The target is a DUF600 family protein from Enterobacterales.

Target sequence: MRDDQEIYNDIGKVLFSIAPEDASKVIVSASLEPENDSGEFTYDYADKNGEEKWINDPRDASPQLLDLLVELRTYLLDAFKSEKPPFWHSCVVTLDVEKVKLNINFKYED

Starting nanobody (both chains are numbered sequentially): QVQLQESGGGLVMTGGSLRLSCAVSGRTSNVNMAAWFRQAPGKEREFVSGMLGFNGRTYSADSVKDRFTISRDKTKNTVYLQMNSLKPEDTAVYYCAAAIFISGYSIREDSAYDYWGQGTQVTVSS

This is the structural model for those sequences.
Amino acid sequence: MRDDQEIYNDIGKVLFSIAPEDASKVIVSASLEPENDSGEFTYDYADKNGEEKWINDPRDASPQLLDLLVELRTYLLDAFKSEKPPFWHSCVVTLDVEKVKLNINFKYED
Amino acid sequence: QVQLQESGGGLVMTGGSLRLSCAVSGRTSNVNMAAWFRQAPGKEREFVSGMLGFNGRTYSADSVKDRFTISRDKTKNTVYLQMNSLKPEDTAVYYCAAAIFISGYSIREDSAYDYWGQGTQVTVSS
């Protein structure tokens, strides 16, 4: 099993691959089913002036991000070594294109 | 593991040019970010220029962006910094840095880099 830094790195590369030429930031909202087999994704970006726009052609990002985010969730659940580890079903992934900085904000369930 | 060794520093007149080289050895296929930093006496180390390995996009500090160019030669596993129109304020020890991962730190921050060279001195005389 890969460590989380390798998974984060691949997520970053996917976001770079779909970033429009004028993007300063890429924003992906993801909602994953508990069964690990499907999810819903929205793709937005901010241009150099800060104006938010839809990414019209996310190419193969959704199946790639589904696989990567499922891998990350599995890693985190396994890393806690617990019968009831923290579980999340959605997150917001943000790539700052100018700083090359990736952040993932998870929304955990009770 | 990645090891870095800088070369090409020296003494140059104001307005001159130098090209720094950074030889990258070890697991070089895993390097996703490379950068040059510099440190003048009595000052904090500062970002000069950086690049991404997978798409070649480059980033430079505003003070050097029209004068310095970062590049690489994949066949030689070498990262370069071409420095043109040198000024006395460019005098510093220049460090090559590399990272395997895109982290929560900016490419412009030294905390983003896991591997560092020993540095090479650049001195710009008036």
């Amino acid at each position: 099993m890969r460590d989380d830094q390798e998974i984060y790195n691949d997520i970053g590369k996917v976001l770079f691959s779909i970033a429009p030429e004028d993007a300063s930031k890429v924003i992906v909202s993801a909602s994953l089913e508990p069964e690990n087999d499907s999810g819903e994704f929205t793709y937005d970006y901010a241009d150099k002036n800060g104006e938010e726009k839809w990414i019209n052609d996310p190419r193969d990002a959704s199946p790639q991000l589904l696989d990567l985010l499922v891998e990350l969730r599995t890693y985190l659940l396994d890393a806690f070594k617990s019968e009831k580890p923290p579980f999340w079903h959605s997150c917001v992934v943000t790539l700052d294109v100018e700083k090359v900085k990736l952040n993932i904000n998870f929304k955990y369930e009770d | 593991q990645v090891q870095l060794q800088e070369s090409g520093g020296g003494l140059v007149m104001t307005g001159g040019s130098l090209r720094l080289s950074c030889a990258v050895s070890g697991r070089t296929s895993n390097v996703n970010m490379a950068a040059w930093f510099r440190q003048a006496p009595g000052k904090e180390r500062e970002f000069v220029s950086g690049m991404l390995g997978f798409n070649g996009r480059t980033y430079s500090a505003d003070s050097v962006k029209d004068r310095f160019t970062i590049s690489r030669d994949k066949t030689k596993n070498t990262v370069y910094l071409q420095m043109n129109s040198l000024k006395p304020e460019d005098t510093a020890v220049y460090y090559c840095a590399a990272a395997i991962f895109i982290s929560g730190y900016s490419i412009r921050e030294d905390s983003a880099y896991d591997y560092w060279g020993q540095g090479t001195q650049v001195t710009v005389s008036s």

All structures and binding outcomes here are computed predictions, with no experiments behind them.

## Candidate 1: Y59P

The Y59P variant is examined for binding, and the predicted result is a large loss relative to the starting design. Tyr59, in CDR2, hydrogen-bonds to the backbone of target Val97 and rests against target Glu98 and Val100. Proline has neither the hydroxyl nor the reach for this, and may distort the binder's backbone. The variant cannot be placed reliably on the target.

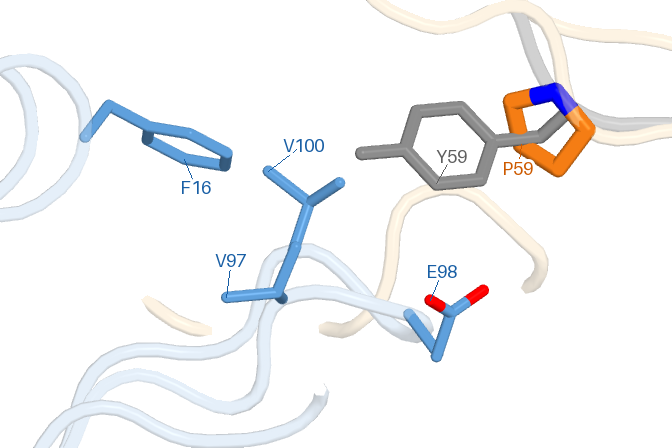
Y59P laid onto the earlier pose, with the old side chain gray, the new one orange and target Phe16, Val97, Glu98 and Val100 blue. Throughout, dashed lines are the polar contacts of just the one model drawn; the text follows the consensus of the predictions, so the two can differ.

## Candidate 2: L52F

Taken on its own, L52F appears to strongly disfavor predicted binding. Leu52, in CDR2, fits against the hydrophobic target residues Phe16 and Val100. Phenylalanine is also hydrophobic, yet no dependable complex emerges, so its larger, rigid ring may not fit the space.

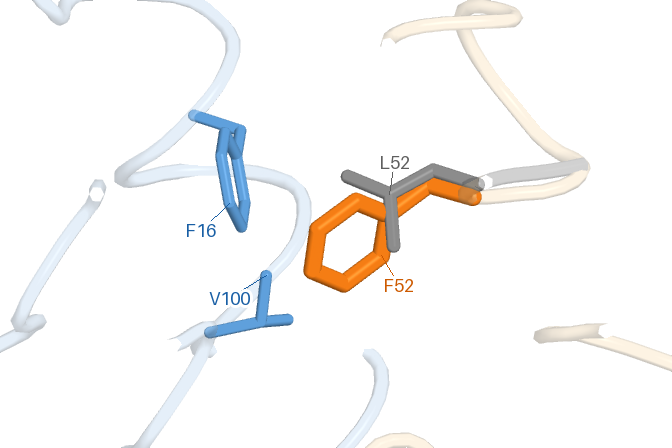
L52F laid onto the earlier pose, with target Phe16 and Val100.

## Candidate 3: F101Y

The F101Y variant is predicted to be a better binder than the running best, and takes its place. In CDR3, the old and new rings both lie against Gln5, Glu6 and Asn9 on the target's helix. A hydroxyl could suit these polar neighbors, but the unchanged contacts do not explain the gain.

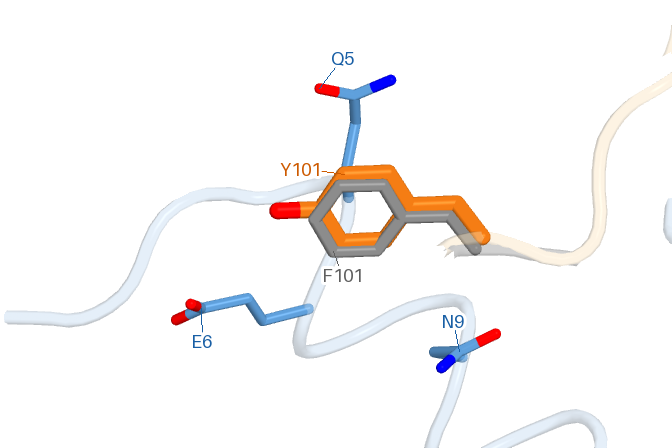
F101Y with target Gln5, Glu6 and Asn9.

## Candidate 4: F54L

F54L yields a binder expected to grip the target far less firmly than the running best. Phe54, in CDR2, covers target Lys13 and Phe16, where a flat ring can meet both the lysine's hydrocarbon stem and another aromatic ring. With leucine the binding mode becomes uncertain, perhaps because it offers less surface.

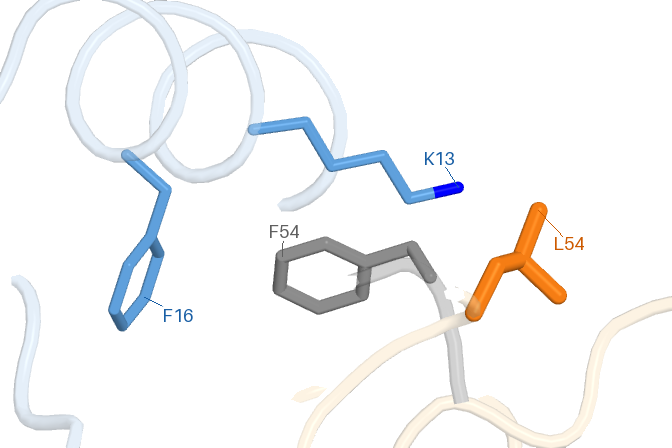
F54L laid onto the earlier pose, with target Lys13 and Phe16.

## Candidate 5: N32F

For N32F, the computed result is a large gain in binding over the running best, and the mutation is carried forward. Asn32, in CDR1, hydrogen-bonds to target Lys13, whereas Phe32 lies against both Asn9 and Lys13. Binder Tyr101 gives up target Asn9, while binder Ile102 gains target Tyr8 and Leu102. Burying this face of the helix seems to be worth more than an exposed hydrogen bond.

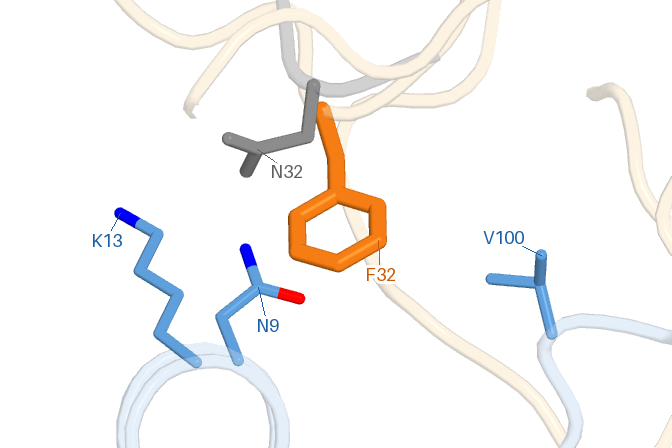
N32F with target Asn9, Lys13 and Val100.

## Candidate 6: F54Q and G104W

Taken together, F54Q and G104W appear to strongly disfavor predicted binding. Gln54 stays against target Lys13 and hydrogen-bonds to its backbone, but loses target Phe16. In CDR3, Gly104 only grazes target Lys101 and Leu102, while Trp104 makes a backbone hydrogen bond to Lys101. Binder Leu52 also loses target Val100. The new bonds may not make up for the lost hydrophobic contact, though neither mutation can be blamed alone.

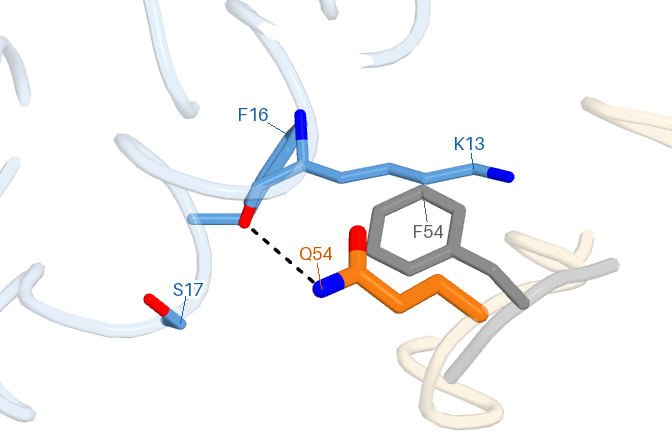
F54Q with target Lys13, Phe16 and Ser17.

## Candidate 7: A99R and Y105R

The variant carrying A99R and Y105R, both in CDR3, is modelled as a better binder and becomes the running best. Ala99 has no consistent target contact, but Arg99 hydrogen-bonds to the backbone of target Val100. Arg105, like the tyrosine before it, only brushes target Lys99, Val100 and Lys101. The new bond is a plausible source of the gain, but the mutations are not tested separately.

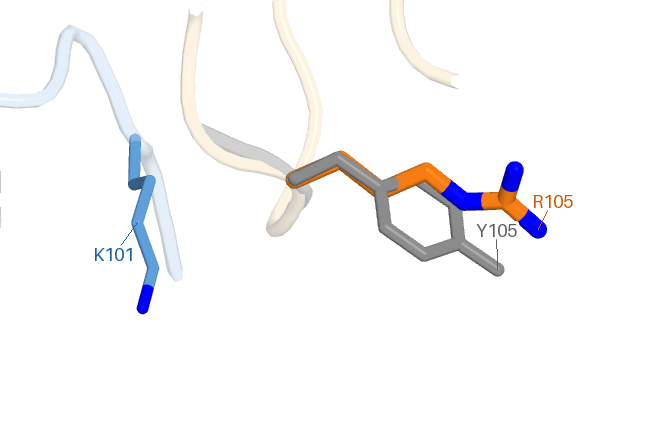
Y105R with target Lys101.

## Candidate 8: I102A and I107W

I102A with I107W yields a binder predicted to hold the target far less firmly than the running best. In CDR3, Ile102 nestles against target Tyr8, Val100 and Leu102, and its backbone bonds to Asn9. Ile107 pairs backbones with target Lys99 and leans on Lys99 and Val100. The variant finds no reliable placement. Alanine may leave a cavity, tryptophan may crowd the site, or both.

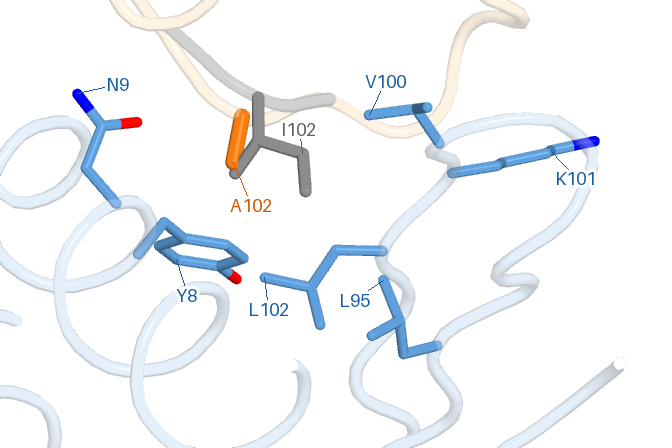
I102A with target Tyr8, Asn9, Leu95, Val100, Lys101 and Leu102.

## Candidate 9: F54L and S103F

With F54L and S103F, the predicted result is a loss in binding relative to the running best. Leu54 here keeps target Lys13 and Phe16. In CDR3, Phe103 contacts target Tyr8, Leu102 and Asn103, but drops the backbone pairing that Ser103 makes with Leu102. Binder Met33 gains target Val100, Ile102 trades target Tyr8 for Asn9 and Lys101, and Tyr101 loses target Glu6. F54L already fares poorly alone, so the effect of S103F is unclear.

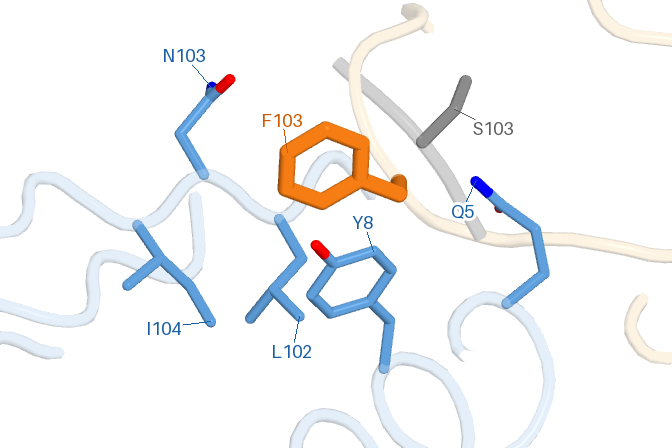
S103F with target Gln5, Tyr8, Leu102, Asn103 and Ile104.

## Candidate 10: Y101L

By itself, Y101L appears to work strongly against predicted binding. Tyr101 spans target Gln5 and Glu6, while leucine reaches only Gln5, and binder Ile102 loses target Tyr8. A branched side chain seems to sit less well than a flat ring on this polar stretch of helix.

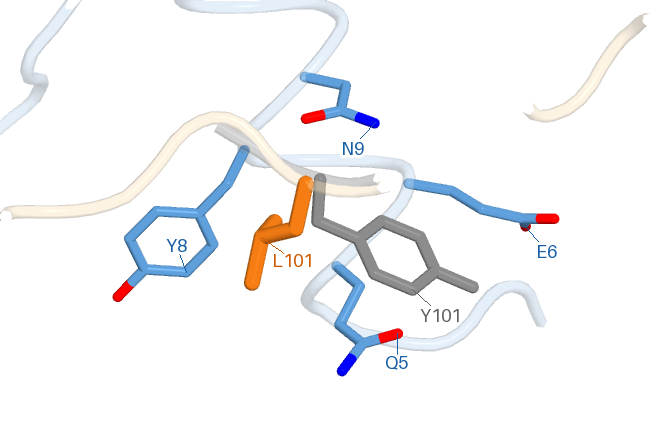
Y101L with target Gln5, Glu6, Tyr8 and Asn9.

## Candidate 11: Y101F

The Y101F variant is expected to be about as good a binder as the running best, which keeps Tyr101. Phenylalanine preserves the contacts with target Gln5 and Glu6. Despite the earlier gain from F101Y, the ring appears to matter more than the hydroxyl in this background.

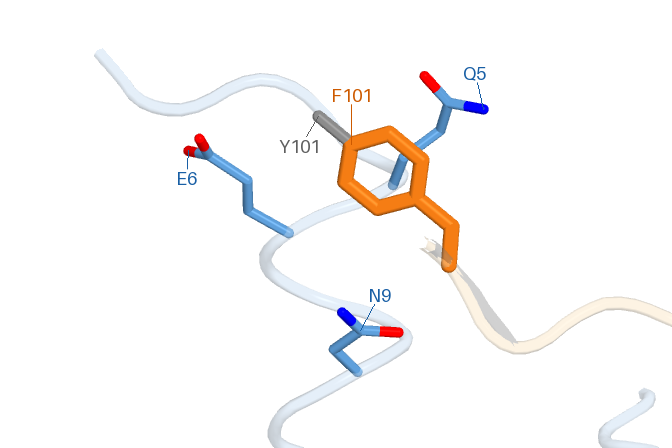
Y101F with target Gln5, Glu6 and Asn9.

## Candidate 12: S103D

S103D yields a binder predicted to grip about as firmly as the running best, and is not adopted. Asp103 keeps the serine's backbone pairing with target Leu102, while binder Ile102 shifts from target Tyr8 to Lys101. A bond between backbones needs no particular side chain, which may be why the charge is tolerated.

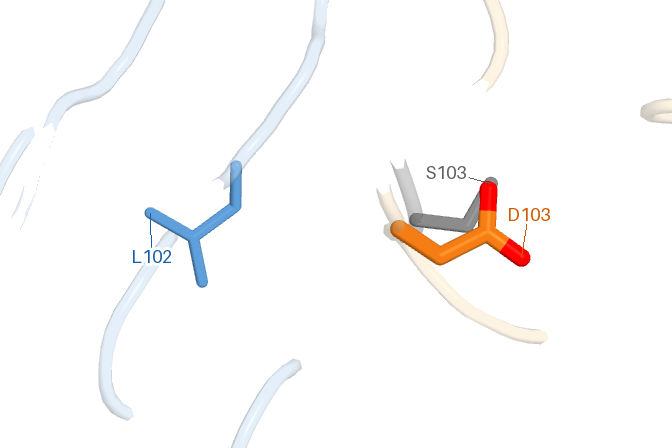
S103D with target Leu102.

## Candidate 13: Y101G

For Y101G, the modelled result is a loss in binding relative to the running best. Glycine gives up the ring's hold on target Gln5 and Glu6 and merely skims Gln5 and Asn9. Binder Ile102 gains a backbone hydrogen bond to target Gln5 and contact with target Lys101. This compensation may explain why glycine costs less than leucine.

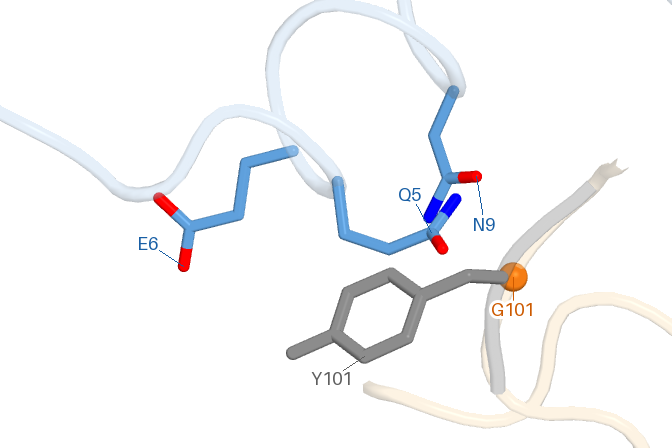
Y101G with target Gln5, Glu6 and Asn9.

## Candidate 14: F32I and S103L

In combination, F32I and S103L appear to strongly disfavor predicted binding. Ile32 keeps target Asn9 but loses Lys13. Leu103 lies against target Tyr8 and Leu102, and the backbone pairing with Leu102 passes to binder Ile102 and Gly104. Ile102 also gains target Asn9, while binder Tyr101 loses target Glu6. Reduced coverage of the helix, the rearranged CDR3 or both could be responsible.

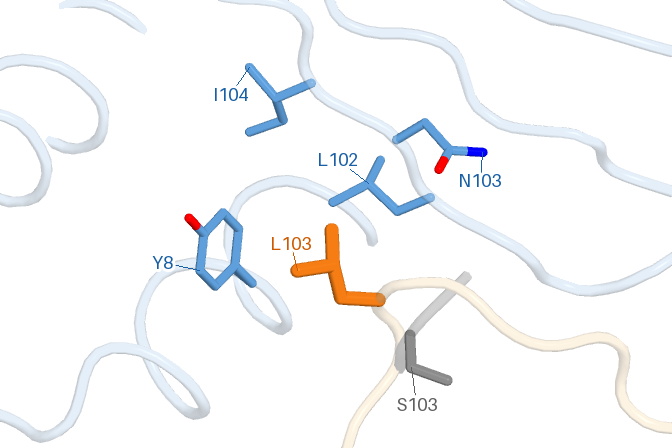
S103L with target Tyr8, Leu102, Asn103 and Ile104.

## Candidate 15: S103T and I107M

The variant with S103T and I107M is predicted to bind about as well as the running best, which stays unchanged. Thr103 retains the backbone pairing with target Leu102. Met107 retains the pairing with target Lys99 and the contacts with Lys99 and Val100. Binder Met33 gains target Val100, and Ile102 swaps target Tyr8 for Lys101. These conservative mutations seem to preserve what each position contributes.

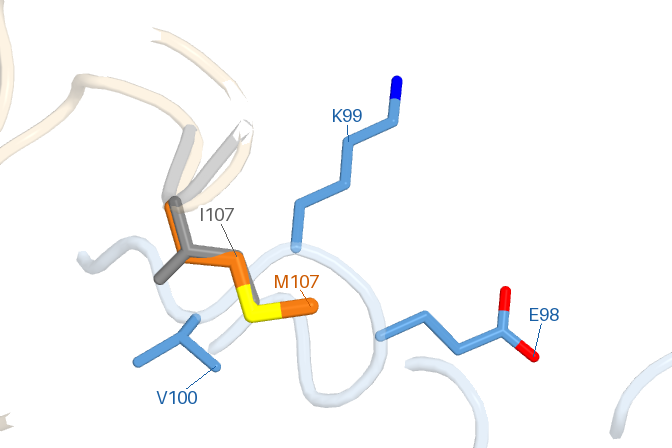
I107M with target Glu98, Lys99 and Val100.

## Candidate 16: A34V and Y101G

A34V with Y101G yields a binder expected to grip less firmly than the running best. Position 34, in CDR1, makes no lasting target contact with either side chain. Gly101 again only skims target Gln5 and Asn9, and binder Ile102 again picks up target Gln5 and Lys101. The result resembles Y101G alone, so the missing ring is the likely cause.

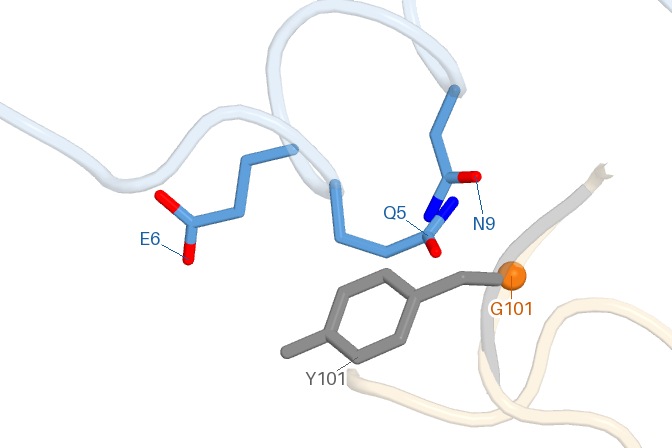
Y101G with target Gln5, Glu6 and Asn9.

## The final design

The best design overall is candidate 7, which carries N32F, A99R, F101Y and Y105R. It has a confidently modelled interface and is predicted to bind far better than the starting nanobody.

Final sequence: QVQLQESGGGLVMTGGSLRLSCAVSGRTSNVFMAAWFRQAPGKEREFVSGMLGFNGRTYSADSVKDRFTISRDKTKNTVYLQMNSLKPEDTAVYYCAARIYISGRSIREDSAYDYWGQGTQVTVSS

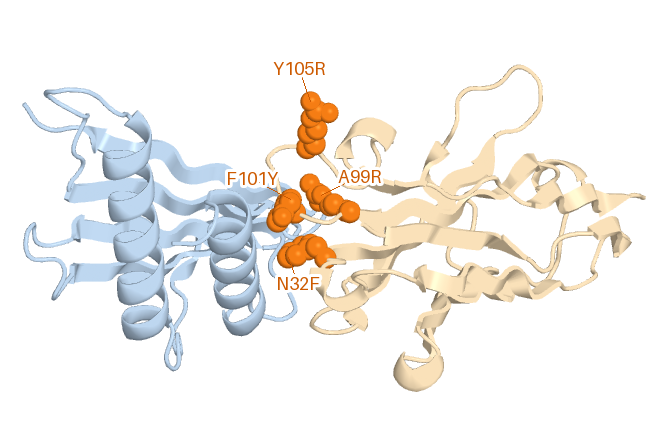
The whole final complex, with the target pale blue, the binder pale orange and the side chains that differ from the start as orange spheres.

## What this target wants

Along the target's helix, the predictions favor aromatic rings: binder Phe32 on Asn9 and Lys13, Phe54 on Lys13 and Phe16, and tyrosine or phenylalanine at 101 on Gln5 and Glu6. Around target Val100, they favor medium-sized aliphatic side chains: binder Leu52, Ile102, and isoleucine or methionine at 107.

The target's loop and strand from Val97 to Leu102 offer backbone hydrogen bonds. Binder Tyr59 reaches Val97, Arg99 reaches Val100, and positions 107 and 103 pair with Lys99 and Leu102. Serine, aspartate and threonine all appear acceptable at 103.

The predictions argue against proline at binder position 59, phenylalanine at 52, leucine at 54, and leucine or glycine at 101. Bulky hydrophobic residues at 103, glutamine at 54, isoleucine at 32, alanine at 102 and tryptophan at 104 or 107 also call for caution, although each appears only alongside another mutation.